# Fitting a minibinder to NH(3)-dependent NAD(+) synthetase

How does a small protein cover a surface where oily side chains lie beside charges of both signs? Burying nonpolar groups is generally favourable, but taking water away from a charge has a cost. This site on our target, NH(3)-dependent NAD(+) synthetase, presents just such a mixture.

Target sequence: MKTEYYRLVDELRNFFRRVHHKKAVLGVSGGVDSAVVLKLCCDALSPKNVTALIMPELGLTQKQNIEDGLMIARKFKVKAVQVPINPYLEAFSSLAWKQSKVALMNIKSRIRAVLLYNYANSNNALVVGTSNKSEILLGYGTKYGDLACDVLPIGDLLKTQIYEMARFLAIPEPIIRKRPSAELTVGQTDEADLGASYAKLDGILRKVLLDEKLNKKDNLVKKTLQRMERNKHKRESPPILELK

Starting minibinder, 65 residues: QPTEKDIEDAVRGVSVLVDLANGMTDEEIIAEAKKRFPDATEAEIRADIAAARVWLRERGILKDQ

Computed backbone of the complex, before any changes:
């Protein structure tokens, strides 16, 4: 992972130089993905140019996750700004239409995207995303929410590779061992939502990426391929209807 | 360079803030914080609670009396 890590550091630094920005903002959840991206940003830009937004839903977000996000930002000497999303959720509590469960979950991610971009615009920063390749391929994320960003430094790494990189970076073990969760509802975990471990899912995803033969009769393989196809639109810009 | 104590003090402040927002009483917060942060004095914990209460009220998360 050392070679891959420092290559990503160089690529991120070159990207920021190319677009004439030197400041980054990202959401820091207390999970492993944001911890790795935070360290990556620090090494590419220096800690003084990085800001961590900690955006809990107080009453839902696990206390340990909020604490871990603050701890890791402080450990890396990064400015941490706490912005609970509760007041903004209240503004959406009653609309002219009945809101579905999925809409109530997704608005939380979209509020966080709005906060990140408002901060970025106010401070001449870019929004750095924390999505990994496994999430991107599976379409596991909120369109124009947690998937909204200016650059994805770890978007080429499968979730299982993130764990390897986190260990190389000496990210604290409690963060690495934490079950992945978006925390949009009580008790949610990624693997429960996806129906399998990232180890199994990444095994399938590697075969897809390498054009290797898959057992299409296997139920997990079928579901994974179907999920990837169903969510393809999250990986693409909106189609432009051409006139010619 | 932040020390381990500087980080622990910051984490204690957030822990207190979250517990207050979740409806724990001052007594419950003090008892829990003494277990988790044995080097913290009761005076420091009460200062954290007072600061957290102001911070949460300013943001409309905690209602005025």
């Amino acid at each position: 992972m050392k070679t891959e890590y420092y290559r990503l550091v160089d690529e991120l630094r070159n990207f920021f130089r190319r677009v004439h920005h030197k400041k980054a903002v990202l959401g820091v959840s207390g999970g492993v993905d944001s911890a790795v991206v935070l360290k990556l940003c620090c090494d590419a830009l220096s800690p003084k140019n990085v800001t961590a937004l900690i955006m809990p839903e107080l009453g839902l977000t696990q206390k340990q996750n909020i604490e871990d996000g603050l701890m890791i930002a402080r450990k890396f000497k990064v400015k941490a700004v706490q912005v609970p999303i509760n007041p903004y959720l209240e503004a959406f509590s009653s609309l002219a239409w009945k809101q579905s469960k999925v809409a109530l979950m997704n608005i939380k991610s979209r509020i966080r995207a709005v906060l990140l971009y408002n901060y970025a615009n106010s401070n001449n920063a870019l929004v750095v995303g924390t999505s990994n390749k496994s999430e991107i391929l599976l379409g596991y994320g909120t369109k124009y929410g947690d998937l909204a960003c200016d650059v994805l430094p770890i978007g080429d790494l499968l979730k299982t590779q993130i764990y390897e990189m986190a260990r190389f970076l000496a990210i604290p073990e409690p963060i690495i061992r934490k079950r992945p969760s978006a925390e949009l509802t009580v008790g949610q975990t990624d693997e429960a939502d996806l129906g399998a471990s990232y180890a199994k899912l990444d095994g399938i995803l590697r075969k897809v990426l390498l054009d290797e033969k898959l057992n299409k009769k296997d139920n997990l393989v079928k579901k994974t391929l179907q999920r990837m196809e169903r969510n393809k639109h999250k990986r693409e810009s909106p189609p432009i209807l051409e006139l010619k | 360079q932040p020390t381990e104590k500087d980080i622990e003090d910051a984490v204690r402040g957030v822990s207190v803030l979250v517990d207050l927002a979740n409806g724990m009483t001052d007594e419950e917060i003090i008892a829990e914080a003494k277990k988790r942060f044995p080097d913290a004095t009761e005076a420091e914990i009460r200062a954290d609670i007072a600061a957290a209460r102001v911070w949460l009220r300013e943001r409309g998360i905690l209602k005025d009396q």

All structures and binding outcomes here are computed rather than measured, and may be mistaken. Each design makes replacements in the template, the best binder so far, and is compared with it.

## 1. R36N/R59M

Does R36N/R59M make a better binder? No, it is predicted to make a far worse one. In the template, R36 on helix 2 forms a salt bridge with target E67, despite sitting near the like charge of target K63. R59 on helix 3 only grazes target P87. The variant cannot be placed reliably, perhaps because that bridge is gone.

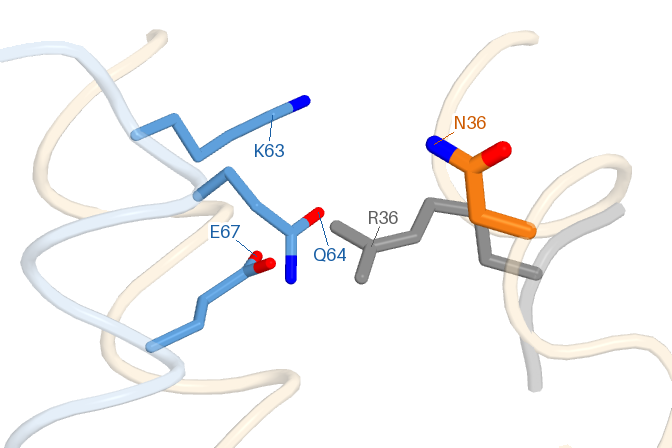
R36N, with the old side chain gray, the new one orange, and target K63, Q64 and E67 blue. The close-ups each come from a single predicted structure, whose polar contacts are dashed; only those that persist from model to model count as bonds in the text.

## 2. A10E/D19V

How should A10E/D19V affect complex formation? It is predicted to be strongly disfavoured. On helix 1, A10 brushes target L70 and R74, while D19 forms a salt bridge with target K63. Valine cannot pair with lysine, a plausible cost, but no dependable pose emerges and either replacement could be responsible.

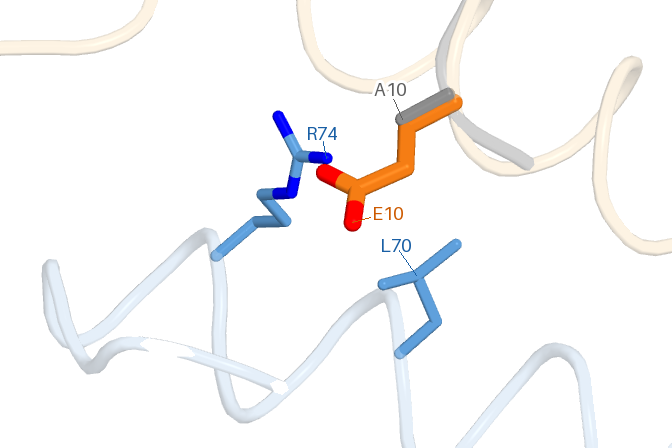
A10E laid onto the template's pose, beside target L70 and R74.

## 3. A10L/D19H

A10L/D19H: keep or toss? Toss, since predicted binding worsens greatly. Leucine enlarges the side chain facing target L70 and R74, histidine removes the negative charge facing target K63, and the binder's position is again uncertain. The repeated loss of D19 suggests that its charge matters.

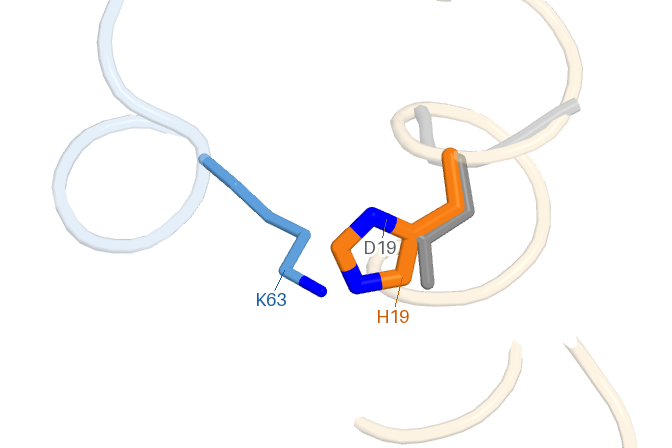
D19H laid onto the template's pose, beside target K63.

## 4. K35A/W55F

Would K35A/W55F hurt the binder's grip? No, it is expected to improve it. Position 35 on helix 2 has no lasting target contact before or after. On helix 3, F55 rests against target Q82 and P84 as tryptophan does, so a smaller ring seems sufficient. Elsewhere, binder Q1 meets target K77, and binder A10 settles against target L70 and R74. Credit belongs to the pair, and both enter the template.

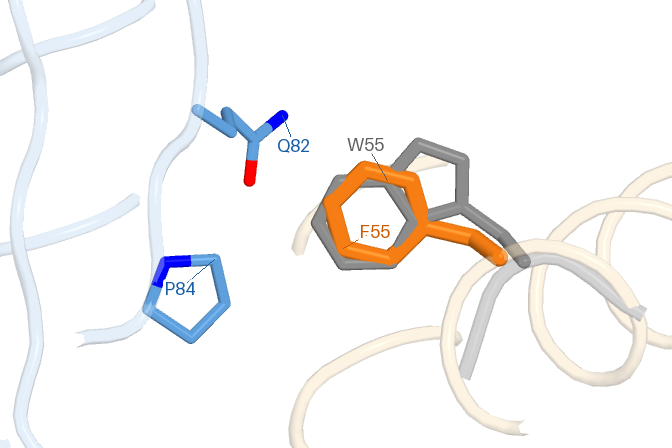
W55F with target Q82 and P84.

## 5. L56I/I61V

What is the binding consequence of L56I/I61V? Predicted binding is greatly reduced. On helix 3, position 56 loses its faint contact with target L58. In the following loop, V61 still meets target L58, P84 and N86 but no longer reaches P87. Isoleucine's extra carbon may help cover this patch.

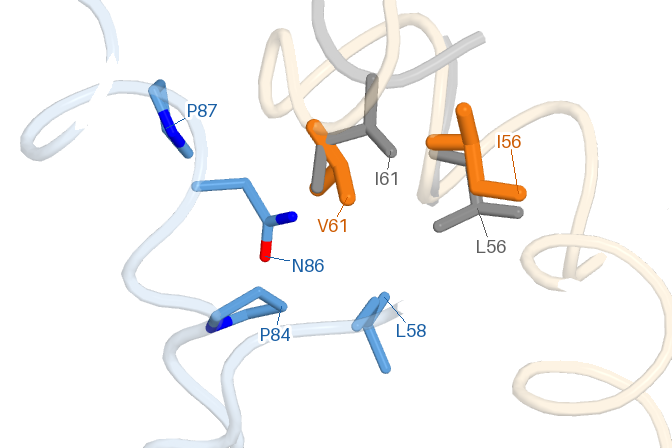
L56I/I61V with target L58, P84, N86 and P87.

## 6. I7V/F55Y

What happens if we go with I7V/F55Y? Modelled binding gets much weaker. I7 on helix 1 lies against target M71 and K75, whereas the shorter valine merely skims target R74. Tyrosine adds a hydroxyl at position 55, keeping target P84 but losing Q82. Either loss of packing could matter.

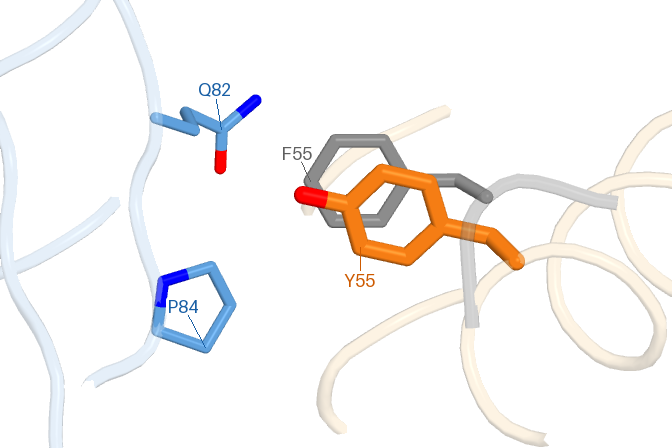
F55Y with target Q82 and P84.

## 7. I7V/R36W

Does I7V/R36W improve the binder? No, predicted binding is far worse, with no trustworthy pose. The design shortens the side chain serving target M71 and K75 and removes the positive partner of target E67. Both positions also change in earlier setbacks, though neither changes alone.

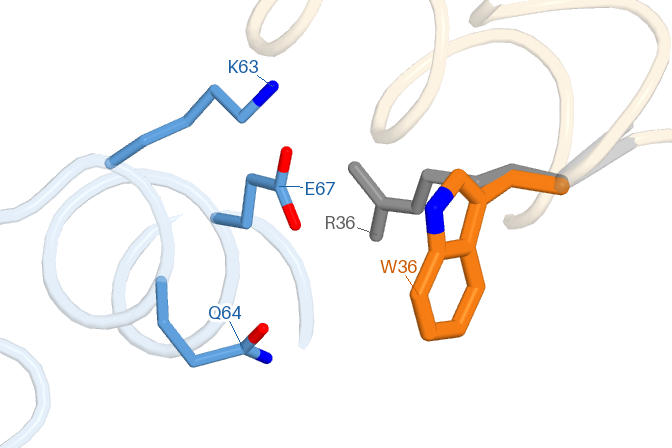
R36W laid onto the template's pose, beside target K63, Q64 and E67.

## 8. A10W/V14L

What does A10W/V14L do to complex formation? The prediction strongly disfavours it. In the template, A10 fits against target L70 and R74, and V14, a helical turn away, against target I66, E67 and L70. Larger side chains may crowd this face, although the variant's placement is too uncertain to tell.

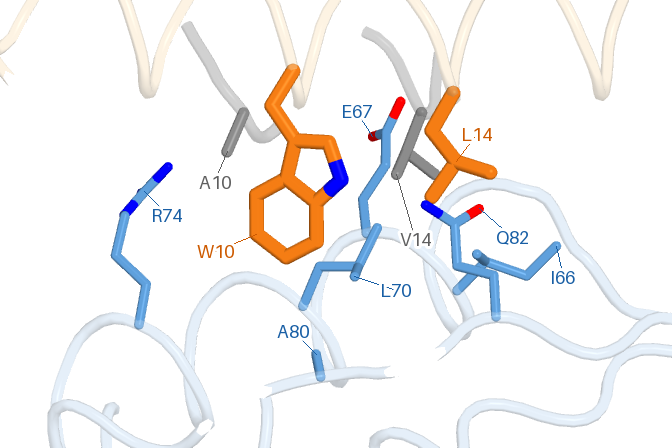
A10W/V14L with target I66, E67, L70, R74, A80 and Q82.

## 9. V14T/A21V

Should we keep or toss V14T/A21V? Toss it, as computed binding falls sharply. The polar T14 hydrogen-bonds to target Q82 and retains I66 and E67, but gives up L70. Position 21 on helix 1 touches target L58 either way. Packing also disappears between binder I7, D19 and I61 and target K75, K63 and L58, respectively. The new hydrogen bond apparently cannot repay these losses.

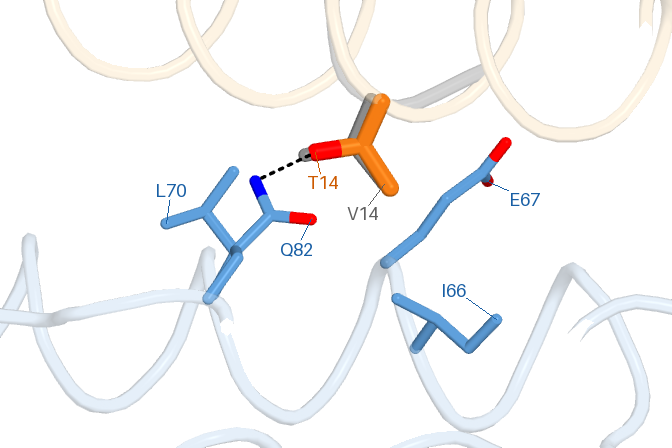
V14T with target I66, E67, L70 and Q82.

## 10. D19F/R59M

Would D19F/R59M loosen the binder's hold? Yes, it is predicted to weaken it severely, leaving no reliable pose. R59 only brushes target P84 and P87, while D19 pairs with target K63. Like valine and histidine, phenylalanine offers no negative charge, which strengthens the case for D19.

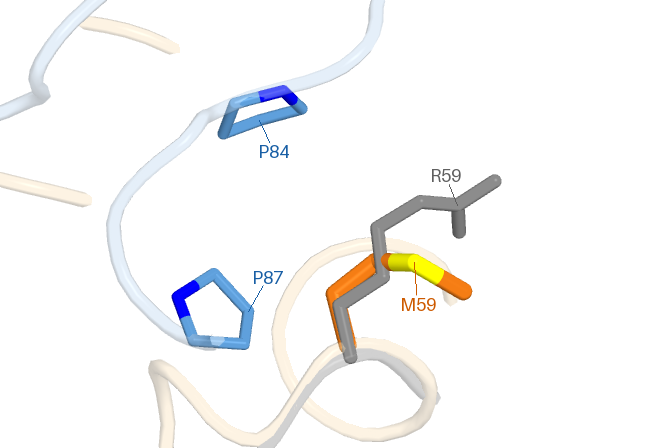
R59M laid onto the template's pose, beside target P84 and P87.

## 11. P2D/N22E

How would you sum up the effect of P2D/N22E? Predicted binding is enhanced. On helix 1, E22 rests against target G59, which asparagine scarcely reaches in the template. In the opening loop, D2 has no lasting target contact, and positions 1 and 2 both release target K77. These contacts do not clearly explain the gain. Both replacements join the template.

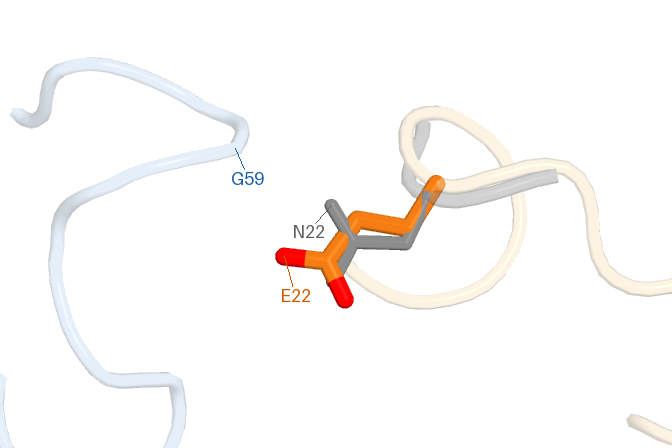
N22E with target G59.

## 12. D2P/A10E

What becomes of binding with D2P/A10E? It is predicted to improve. The restored P2 now lies against target R74. E10 gives up alanine's contact with target L70 but adds a salt bridge to R74, a plausible source of gain, though proline may contribute. Both are carried forward. In hindsight, D19V looks the likelier problem in design 2.

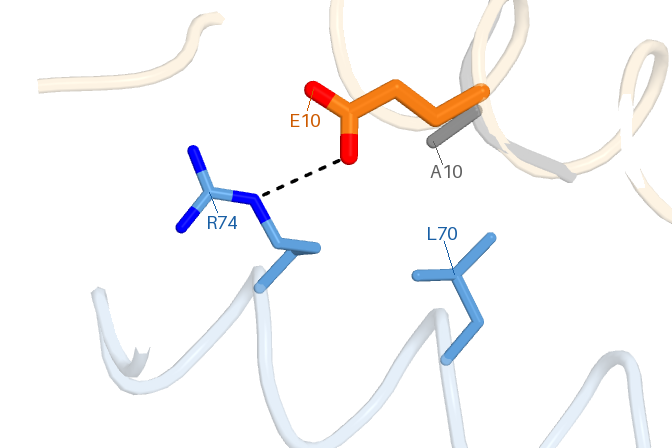
A10E with target L70 and R74.

## 13. R36W/I61M

Is the binder better with R36W/I61M? No, it is computed to be far worse. M61 preserves isoleucine's contacts with target L58, P84, N86 and P87. W36, however, loses the bridge to target E67 and finds no steady partner. Binder V14 and D19 also stop packing against target E67 and K63, respectively. R36 may help seat the neighbouring helix.

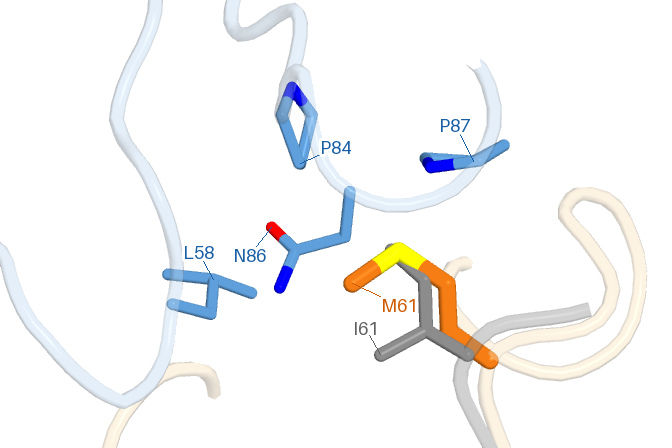
I61M with target L58, P84, N86 and P87.

## 14. E10L/E32Q

How should complex formation respond to E10L/E32Q? It is expected to be heavily disfavoured. L10 touches target L70 and R74 but cannot form a salt bridge. On helix 2, Q32 reduces glutamate's bridge with target K63 to a glancing contact. Also lost are binder S15's hydrogen bond to target E67, and the packing of binder V11 and D19 against target M71 and K63. Neutral groups seem poor substitutes for these charge pairs.

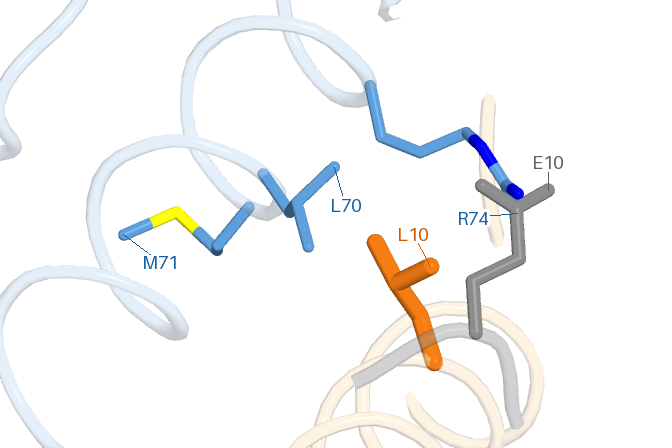
E10L with target L70, M71 and R74.

## 15. E22R/L56H

E22R/L56H: keep or discard? Discard, because predicted binding is much worse. R22 leaves target G59 and grazes target K63, where like charges may repel. H56 remains at the edge of target L58, as leucine is, but its greater polarity could also carry a cost.

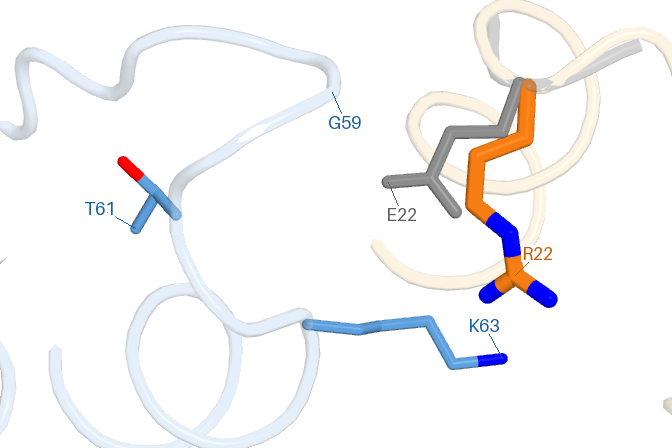
E22R with target G59, T61 and K63.

## 16. E10Q/I61W

Would E10Q/I61W weaken the grip? Yes, modelled binding drops steeply. Q10 still contacts target R74, but with a hydrogen bond in place of the salt bridge. W61 keeps target L58 and N86 while losing P84 and P87, and the binder shifts. Lost charge, excess bulk or both may be responsible.

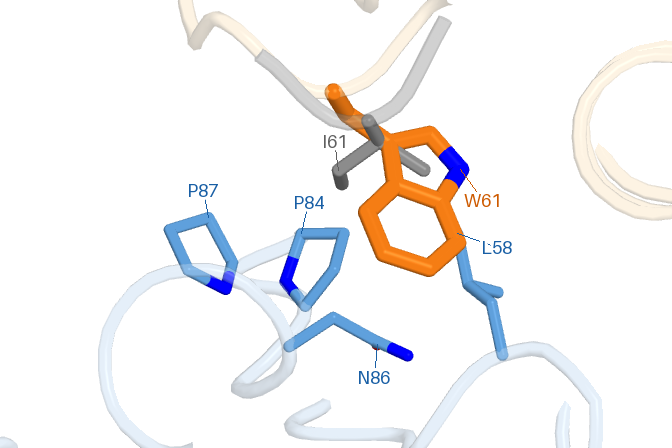
I61W with target L58, P84, N86 and P87.

## What does this target want?

Design 12 is the best overall and is predicted to bind far better than the start, with a confidently modelled interface. It carries A10E/N22E/K35A/W55F.

Final sequence: QPTEKDIEDEVRGVSVLVDLAEGMTDEEIIAEAKARFPDATEAEIRADIAAARVFLRERGILKDQ

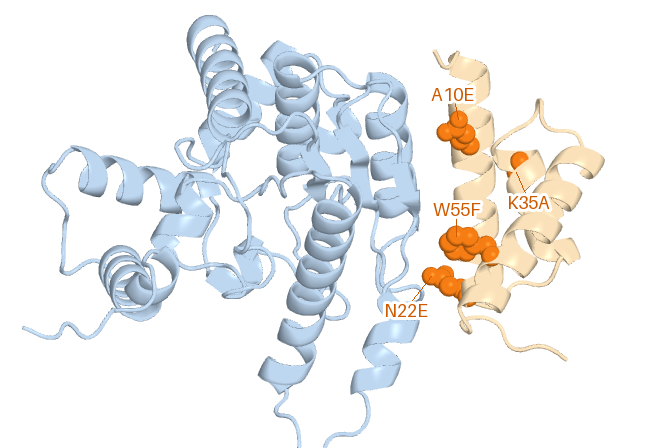
The final complex, with the target pale blue, the binder pale orange, and A10E/N22E/K35A/W55F as orange spheres.

The predictions favour a compact nonpolar stripe on helix 1, where I7, V11 and V14 cover target I66, L70 and M71. Further along, binder V18, A21 and E22 meet target K63, L58 and G59, respectively. Complementary charges border the stripe: binder E10 pairs with target R74, binder D19 and E32 with target K63, and binder R36 with target E67. Binder S15 adds hydrogen bonds to target K63 and E67.

Around target P84, they favour a modest aromatic ring at binder position 55 and isoleucine at 61. Because every design changes two residues, single-position preferences remain inferences. Taken together, the predictions argue against removing the paired charges, shortening I7 or I61, making V14 larger or polar, and bringing another positive charge near target K63.